# Tuning a minibinder against a Calditrichota amino acid racemase

The target was an amino acid racemase from Calditrichota, possibly just one domain of it.

Target sequence: MNRKTVGILGGMGPHSTVRLFERIVDKTPAEREQDHLRILIDNRPQIPDRTAFILGKGPSPVPMLQESAQLLEQWGAELIAIPCNTAHFFWEDVQAVVQIPVLNMIELVAGTVSEVAGGRVLLLATTGTVRSGLYQRYLPADQLILPDEEIQQSVMDIIYGPEGVKQQGPLPVHEAQLEIIIQKFRGEQPAAVIAGCTEIELGLGETAVGLPVIKPLEVLATEVVSRALSP

The site comprised helical residues P172, V173, E175, A176, Q177, E179, I180 and Q183, plus loop residues E163, L171, T207, A208 and V209.

Starting binder, 74 residues: NKKEMLYMIGELAHILKQIPTEEAREAHMEFLDLFARVQNVKDMAKYMKEFAEELEPLIEKFIKIVEEHIRKNQ

Predicted starting complex, target first:
Amino acid sequence: MNRKTVGILGGMGPHSTVRLFERIVDKTPAEREQDHLRILIDNRPQIPDRTAFILGKGPSPVPMLQESAQLLEQWGAELIAIPCNTAHFFWEDVQAVVQIPVLNMIELVAGTVSEVAGGRVLLLATTGTVRSGLYQRYLPADQLILPDEEIQQSVMDIIYGPEGVKQQGPLPVHEAQLEIIIQKFRGEQPAAVIAGCTEIELGLGETAVGLPVIKPLEVLATEVVSRALSP
Amino acid sequence: NKKEMLYMIGELAHILKQIPTEEAREAHMEFLDLFARVQNVKDMAKYMKEFAEELEPLIEKFIKIVEEHIRKNQ
Repeated sequence: MNRKTVGILGGMGPHSTVRLFERIVDKTPAEREQDHLRILIDNRPQIPDRTAFILGKGPSPVPMLQESAQLLEQWGAELIAIPCNTAHFFWEDVQAVVQIPVLNMIELVAGTVSEVAGGRVLLLATTGTVRSGLYQRYLPADQLILPDEEIQQSVMDIIYGPEGVKQQGPLPVHEAQLEIIIQKFRGEQPAAVIAGCTEIELGLGETAVGLPVIKPLEVLATEVVSRALSP
Repeated sequence: NKKEMLYMIGELAHILKQIPTEEAREAHMEFLDLFARVQNVKDMAKYMKEFAEELEPLIEKFIKIVEEHIRKNQ
């Protein structure tokens, strides 16, 4: 059985790296320890802040992203996964320096939307993710439902506020707050919700107000296992 | 206080979502519908009045539904 070695280009943040690793292990069919995948992890929180660079306020993360990818390939990785939505703004820069496939989580999520949603999908993400056009690169503009400025600020408050997920960790109150936001879009009849950042993904269950929740790290973990186990 | 109220509301909404009765499902949807309307109010005085007049009775209702469920499943 020729299973591919997986590389995780991580540290952005460390908790999403841990979540991806855990999800890959959980999704791997295994009867004994030796059936699990060889997983190589560069947990590198020193990589400069992706949002800060995109907004013109910090050093480029590209050199460290490229270095990490090359080290993973040299170490024996046969595919690379990046457990960070924002880092995919630099996906082409990373793929350009390695011969092994770098999985594009945002493209994978877009494919999932196209296969299962017969309609428009609500994107809940940071303002940085929305303004950089990350999901809009892969999904038709008329397929995405985006919050207006006022609702988008509420999303940011749930993520970054003093009582938000980033400061407190995910609590049941955060799920309720996110579901209240999602309920405001009932009239637009979204077919699904994309949990477009880690903090939102952690704060929601498999469904929200009766809608499927598309979780990028879950999608990525599924694809990693599928590719690593393919002949 | 508001912080404690928000945490209690979040816990009750989460628990109601898990109770497999039509009464709990209807209460959860009623809660979300009310909060969606109140969240759109920009006038703080009106927001607080709608919260007190409409939400507090629903919180008491939610607590009652949760208590009955726990009692029945002991």

All structures and binding effects here were computed, and none was measured. Each design was compared with the parent sequence, meaning the best one so far. Mutations and the positions they change belong to the binder.

## Design 1: Y7F/F31Y

Y7F removed a hydroxyl in helix 1, and F31Y added one in helix 2. The starting binder had no reliable docking geometry, so neither residue had known contacts.

The predicted affinity trailed that of the parent sequence. The variant also lacked a dependable placement, leaving no contacts to explain the loss.

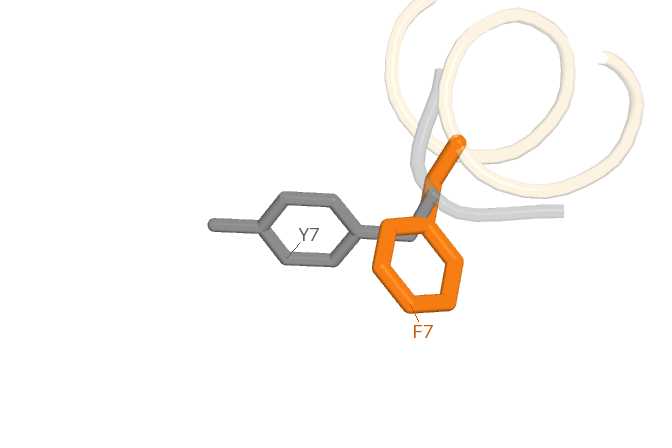
Y7F, with the old binder overlaid on the new pose and no target residue within range (close-ups show old side chains gray, new ones orange and target residues blue). These views use one predicted model apiece and draw its polar contacts as dashes; only those that persist from model to model count as bonds in the text.

## Design 2: L32Y/A36T

Both mutations put larger, more polar side chains on helix 2, again at positions without known contacts.

The computed outcome was negative for binding. Docking remained uncertain, so the cause was unclear.

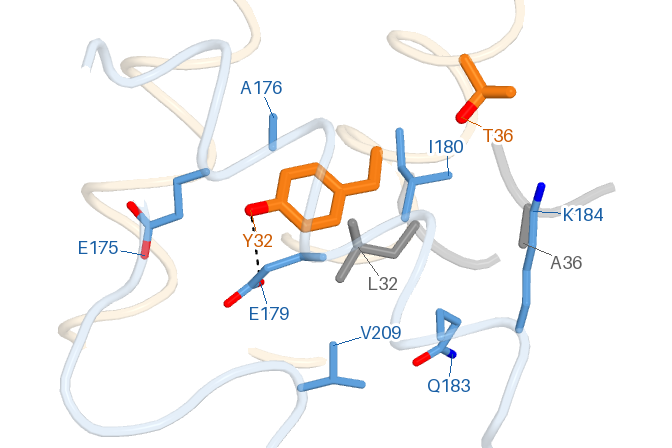
L32Y/A36T near target E175, A176, E179, I180, Q183, K184 and V209.

## Design 3: I15T/Q39Y

I15T made a helix 1 position more polar, while Q39Y added an aromatic ring to helix 2. Neither old residue had an assignable partner.

This binder was predicted to bind far more strongly and became the parent sequence. It now docked convincingly, with Y39 grazing target Q177 and T15 making no consistent target contact. The ring may have helped seat helix 2, but that light contact hardly explained so large a gain, and neither mutation was tested alone.

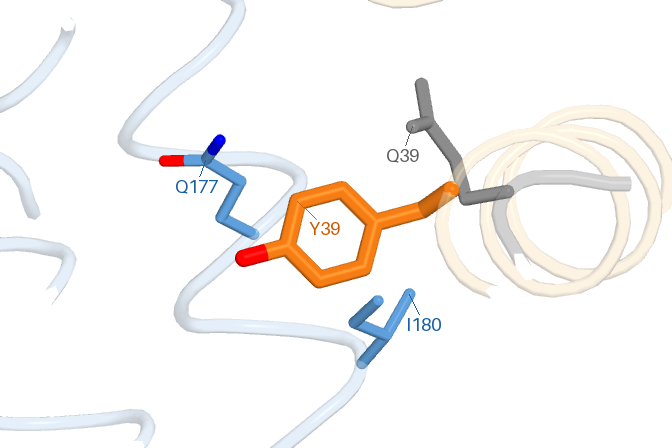
Q39Y by target Q177 and I180, with the old binder overlaid on the new pose.

## Design 4: Y7F/Y39F

Both tyrosines lost their hydroxyls. Y7 had rested against target V173, and Y39 had brushed Q177.

With these mutations, modelled affinity fell. F39 sat against Q177, while F7 only skimmed L171 and no longer rested on V173. Both designs containing Y7F had lost ground, suggesting a role for that hydroxyl, although each carried a second mutation.

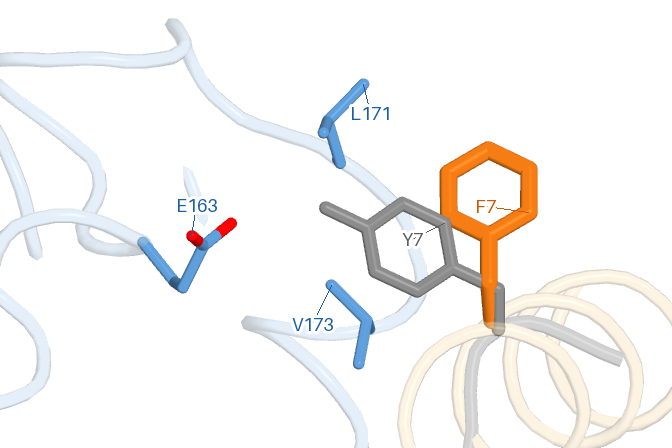
Y7F among target E163, L171 and V173.

## Design 5: L6F/M29D

L6F enlarged a helix 1 residue that lightly touched target V173. M29D put a charge in helix 2 where methionine had lain against target V209.

Predicted recognition was far poorer than with the parent sequence, and the docking became unreliable. A short, charged aspartate probably could not cover valine as methionine had, though the bulkier F6 may also have interfered.

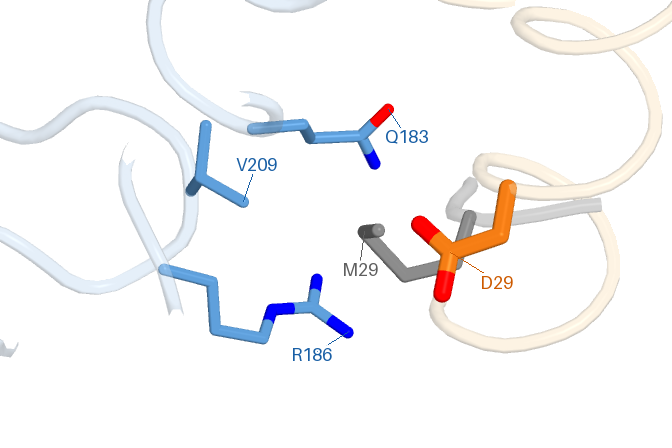
M29D with target Q183, R186 and V209.

## Design 6: K17L/M29S

K17, in helix 1, had formed salt bridges with target E175 and E179 and a hydrogen bond to the T207 backbone. M29 had covered V209.

The variant was predicted to be strongly affinity-lowering, and it had no credible bound position. Leucine could make none of lysine's polar bonds, and serine offered little nonpolar surface, so either loss might have been responsible.

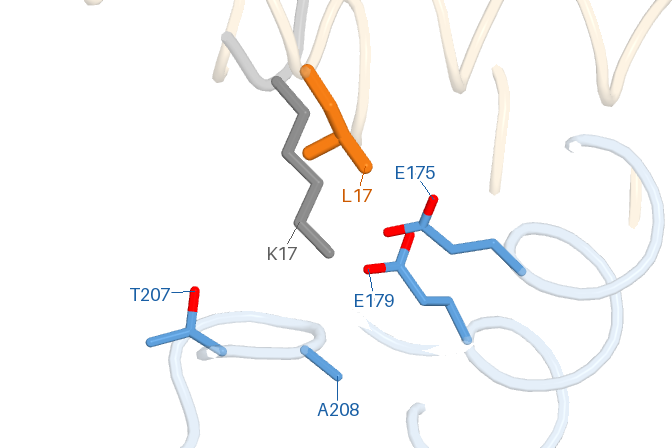
K17L facing target E175, E179, T207 and A208.

## Design 7: E11Y/F35H

E11, in helix 1, had leaned on target P172. F35, in helix 2, had nestled among target V173, A176, Q177 and I180.

The expected affinity fell far short of the parent sequence's, and no dependable complex emerged. Histidine's smaller, polar ring was plausibly a poor match for that mostly hydrophobic patch, although E11Y could have contributed.

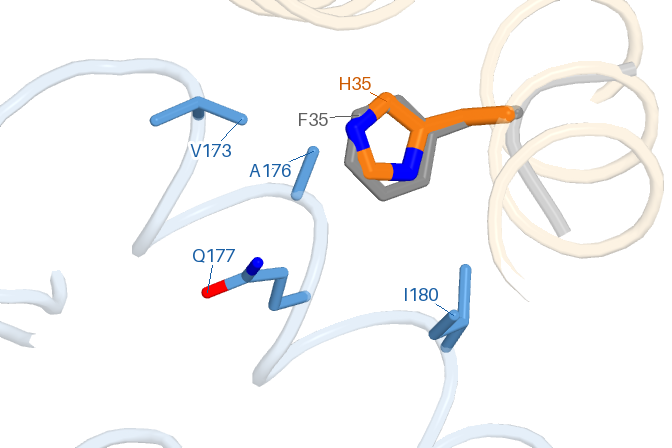
F35H by target V173, A176, Q177 and I180, with the variant overlaid on the earlier pose.

## Design 8: M29L/F35Y

These conservative mutations put a branched side chain at the contact with target V209 and added a hydroxyl to the ring lying between V173 and I180.

The computed result was sharply negative for binding, and the placement was again uncertain. Both residues kept much of their hydrophobic character, so shape or room for the hydroxyl probably mattered too.

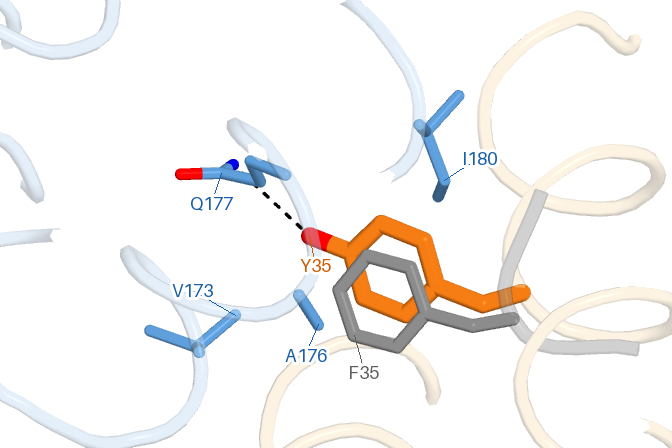
F35Y beside target V173, A176, Q177 and I180.

## Design 9: T21E/N40D

These mutations added negative charges at loop position 21 and helix 2 position 40. Neither old residue had consistently contacted the target.

The binder was predicted to bind more strongly and became the new parent sequence. E21 and D40 also lacked lasting target contacts, so any benefit was presumably indirect, perhaps through the binder's own fold.

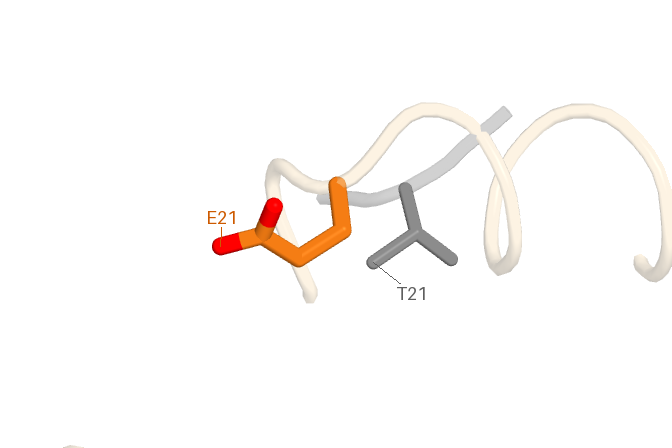
T21E, with no target residue near enough to draw.

## Design 10: E23D/I70K

E23D shortened an acidic side chain in helix 2, and I70K put a charge in helix 3. Neither position had a persistent target partner.

Modelled affinity dropped. The new residues made no regular target contacts either, so the interface offered no explanation. Aspartate's weaker helix preference or the loss of a hydrophobic isoleucine may have unsettled the fold.

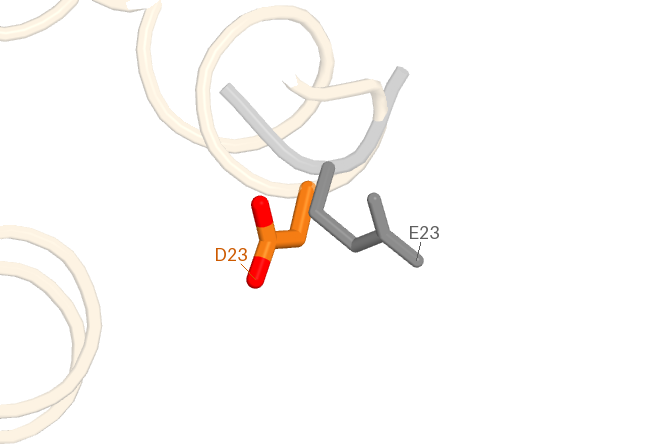
E23D, with no target residue within drawing range.

## Design 11: K17E/F35Y

K17E reversed the charge that had lain against and paired with target E175 and E179. F35Y again altered the ring contacting V173, A176, Q177 and I180.

Predicted recognition was much poorer, with no trustworthy docking. A glutamate facing two others would likely be repelled, but F35Y had already appeared in a large loss, so charge reversal could not take all the blame.

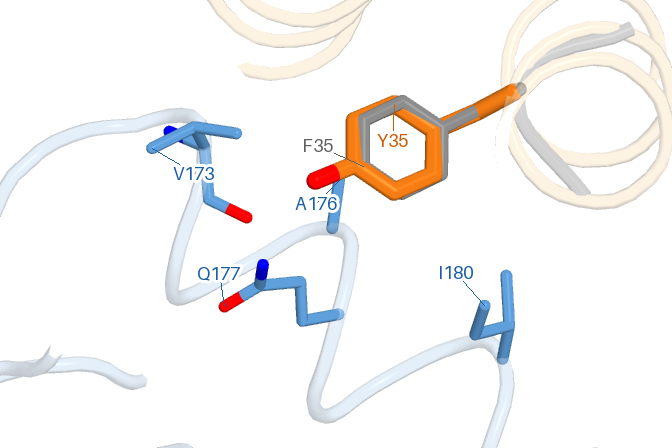
F35Y near target V173, A176, Q177 and I180, with the variant superposed on the earlier pose.

## Design 12: L6P/Y7L

L6 had just reached target V173. In the current parent sequence, Y7 rested on V173 and also hydrogen-bonded to target E163.

The variant came out as heavily affinity-lowering in the prediction, and its position was unresolved. Proline may have distorted helix 1, while leucine, like phenylalanine before it, had no hydroxyl to offer E163.

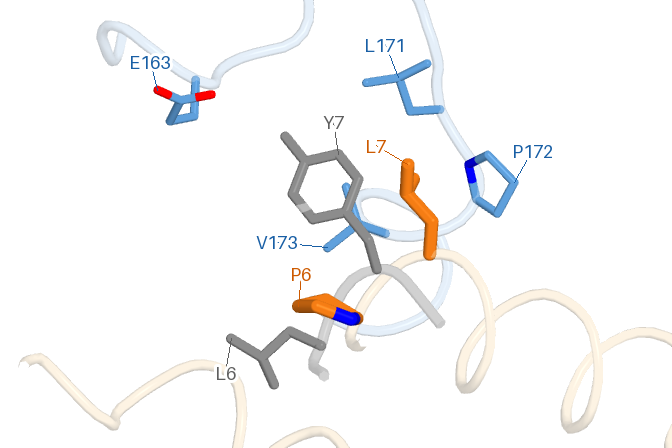
L6P/Y7L with target E163, L171, P172 and V173.

## Design 13: K17Q/L32H

K17Q removed the charge paired with target E175 and E179. L32H replaced a leucine that had fitted against target A176, E179 and I180.

The computed affinity lagged far behind the parent sequence's, and no reliable binding mode remained. Glutamine could donate hydrogen bonds but not form salt bridges, and histidine probably suited the nonpolar contacts less well than leucine.

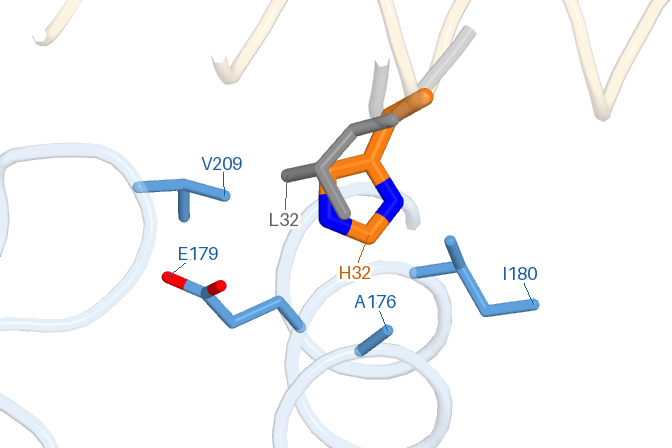
L32H by target A176, E179, I180 and V209, with the variant superposed on the earlier pose.

## Design 14: M29I/L32A

Both helix 2 positions stayed nonpolar. M29 had contacted target V209, and L32 had contacted A176, E179 and I180.

The predicted effect on binding was strongly negative, and the docking was indeterminate. Alanine likely left a gap. Isoleucine, like every replacement tried at 29, lacked methionine's long, flexible chain, though none was tested alone.

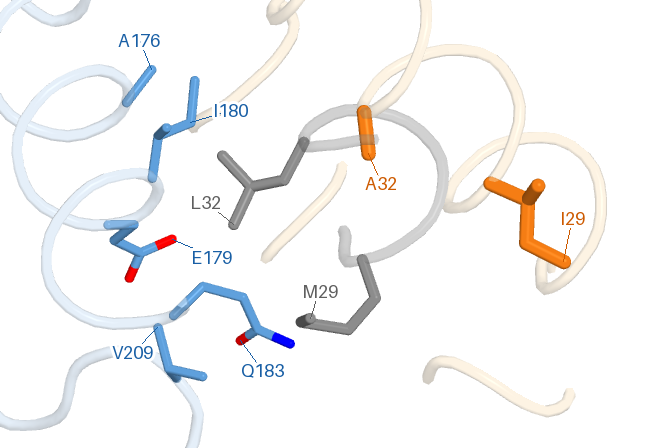
M29I/L32A near target A176, E179, I180, Q183 and V209.

## Design 15: H28Y/F35M

H28, in helix 2, had hydrogen-bonded to target E179, while F35 had covered V173, A176, Q177 and I180.

The binder was expected to bind far more weakly and could not be placed with confidence. The longer tyrosine may have missed histidine's bonding geometry. Together with the histidine and tyrosine variants at 35, F35M suggested that the patch preferred a flat, wholly nonpolar ring.

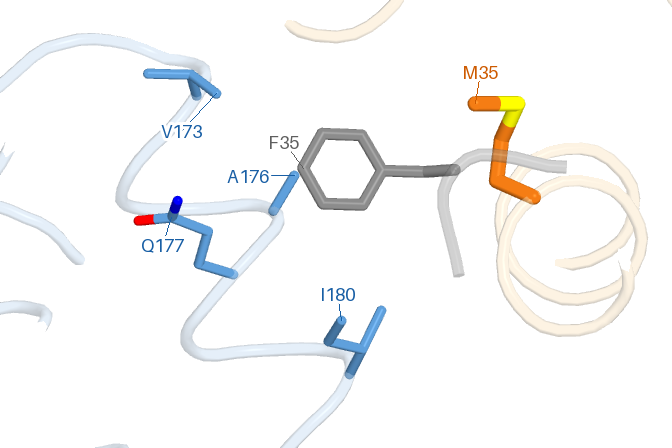
F35M by target V173, A176, Q177 and I180, with the variant overlaid on the earlier pose.

## What this target wants

The best was design 9, carrying I15T/T21E/Q39Y/N40D. It had a confidently modelled interface and was predicted to bind far better than the starting binder.

Final sequence: NKKEMLYMIGELAHTLKQIPEEEAREAHMEFLDLFARVYDVKDMAKYMKEFAEELEPLIEKFIKIVEEHIRKNQ

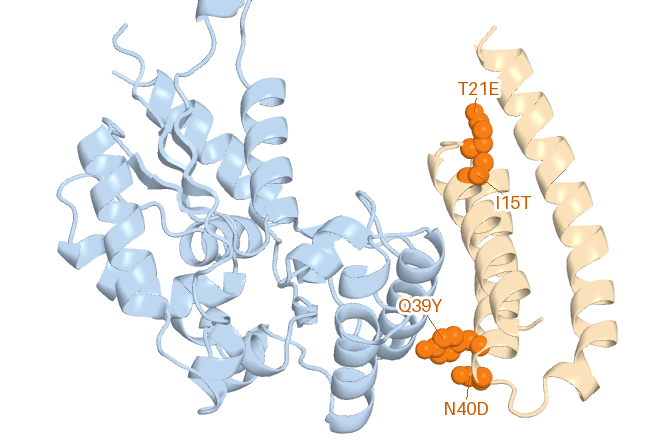
The final complex, with the target pale blue, the binder pale orange and side chains differing from the start as orange spheres.

On helix 2, the predictions favored a hydrophobic face, with binder M29 on target V209, L32 on A176, E179 and I180, and F35 across V173, A176, Q177 and I180. Small A36 met I180, and aromatic Y39 lay against Q177 and I180.

Around that face, they favored positive charges and hydrogen-bond donors for the target's glutamates. Binder K17 bridged E175 and E179 and bonded to the T207 backbone, K3 paired with E163, and Y7, H14 and H28 hydrogen-bonded to E163, E175 and E179, respectively. Y7 also covered V173, while E11 and H14 rested on P172.

The predictions argued against losing the charge at 17 or the hydroxyl at 7, putting proline in helix 1, and making even conservative swaps at 29 and 35 or polar or smaller ones at 32. Because every design changed two residues, these preferences remained inferences.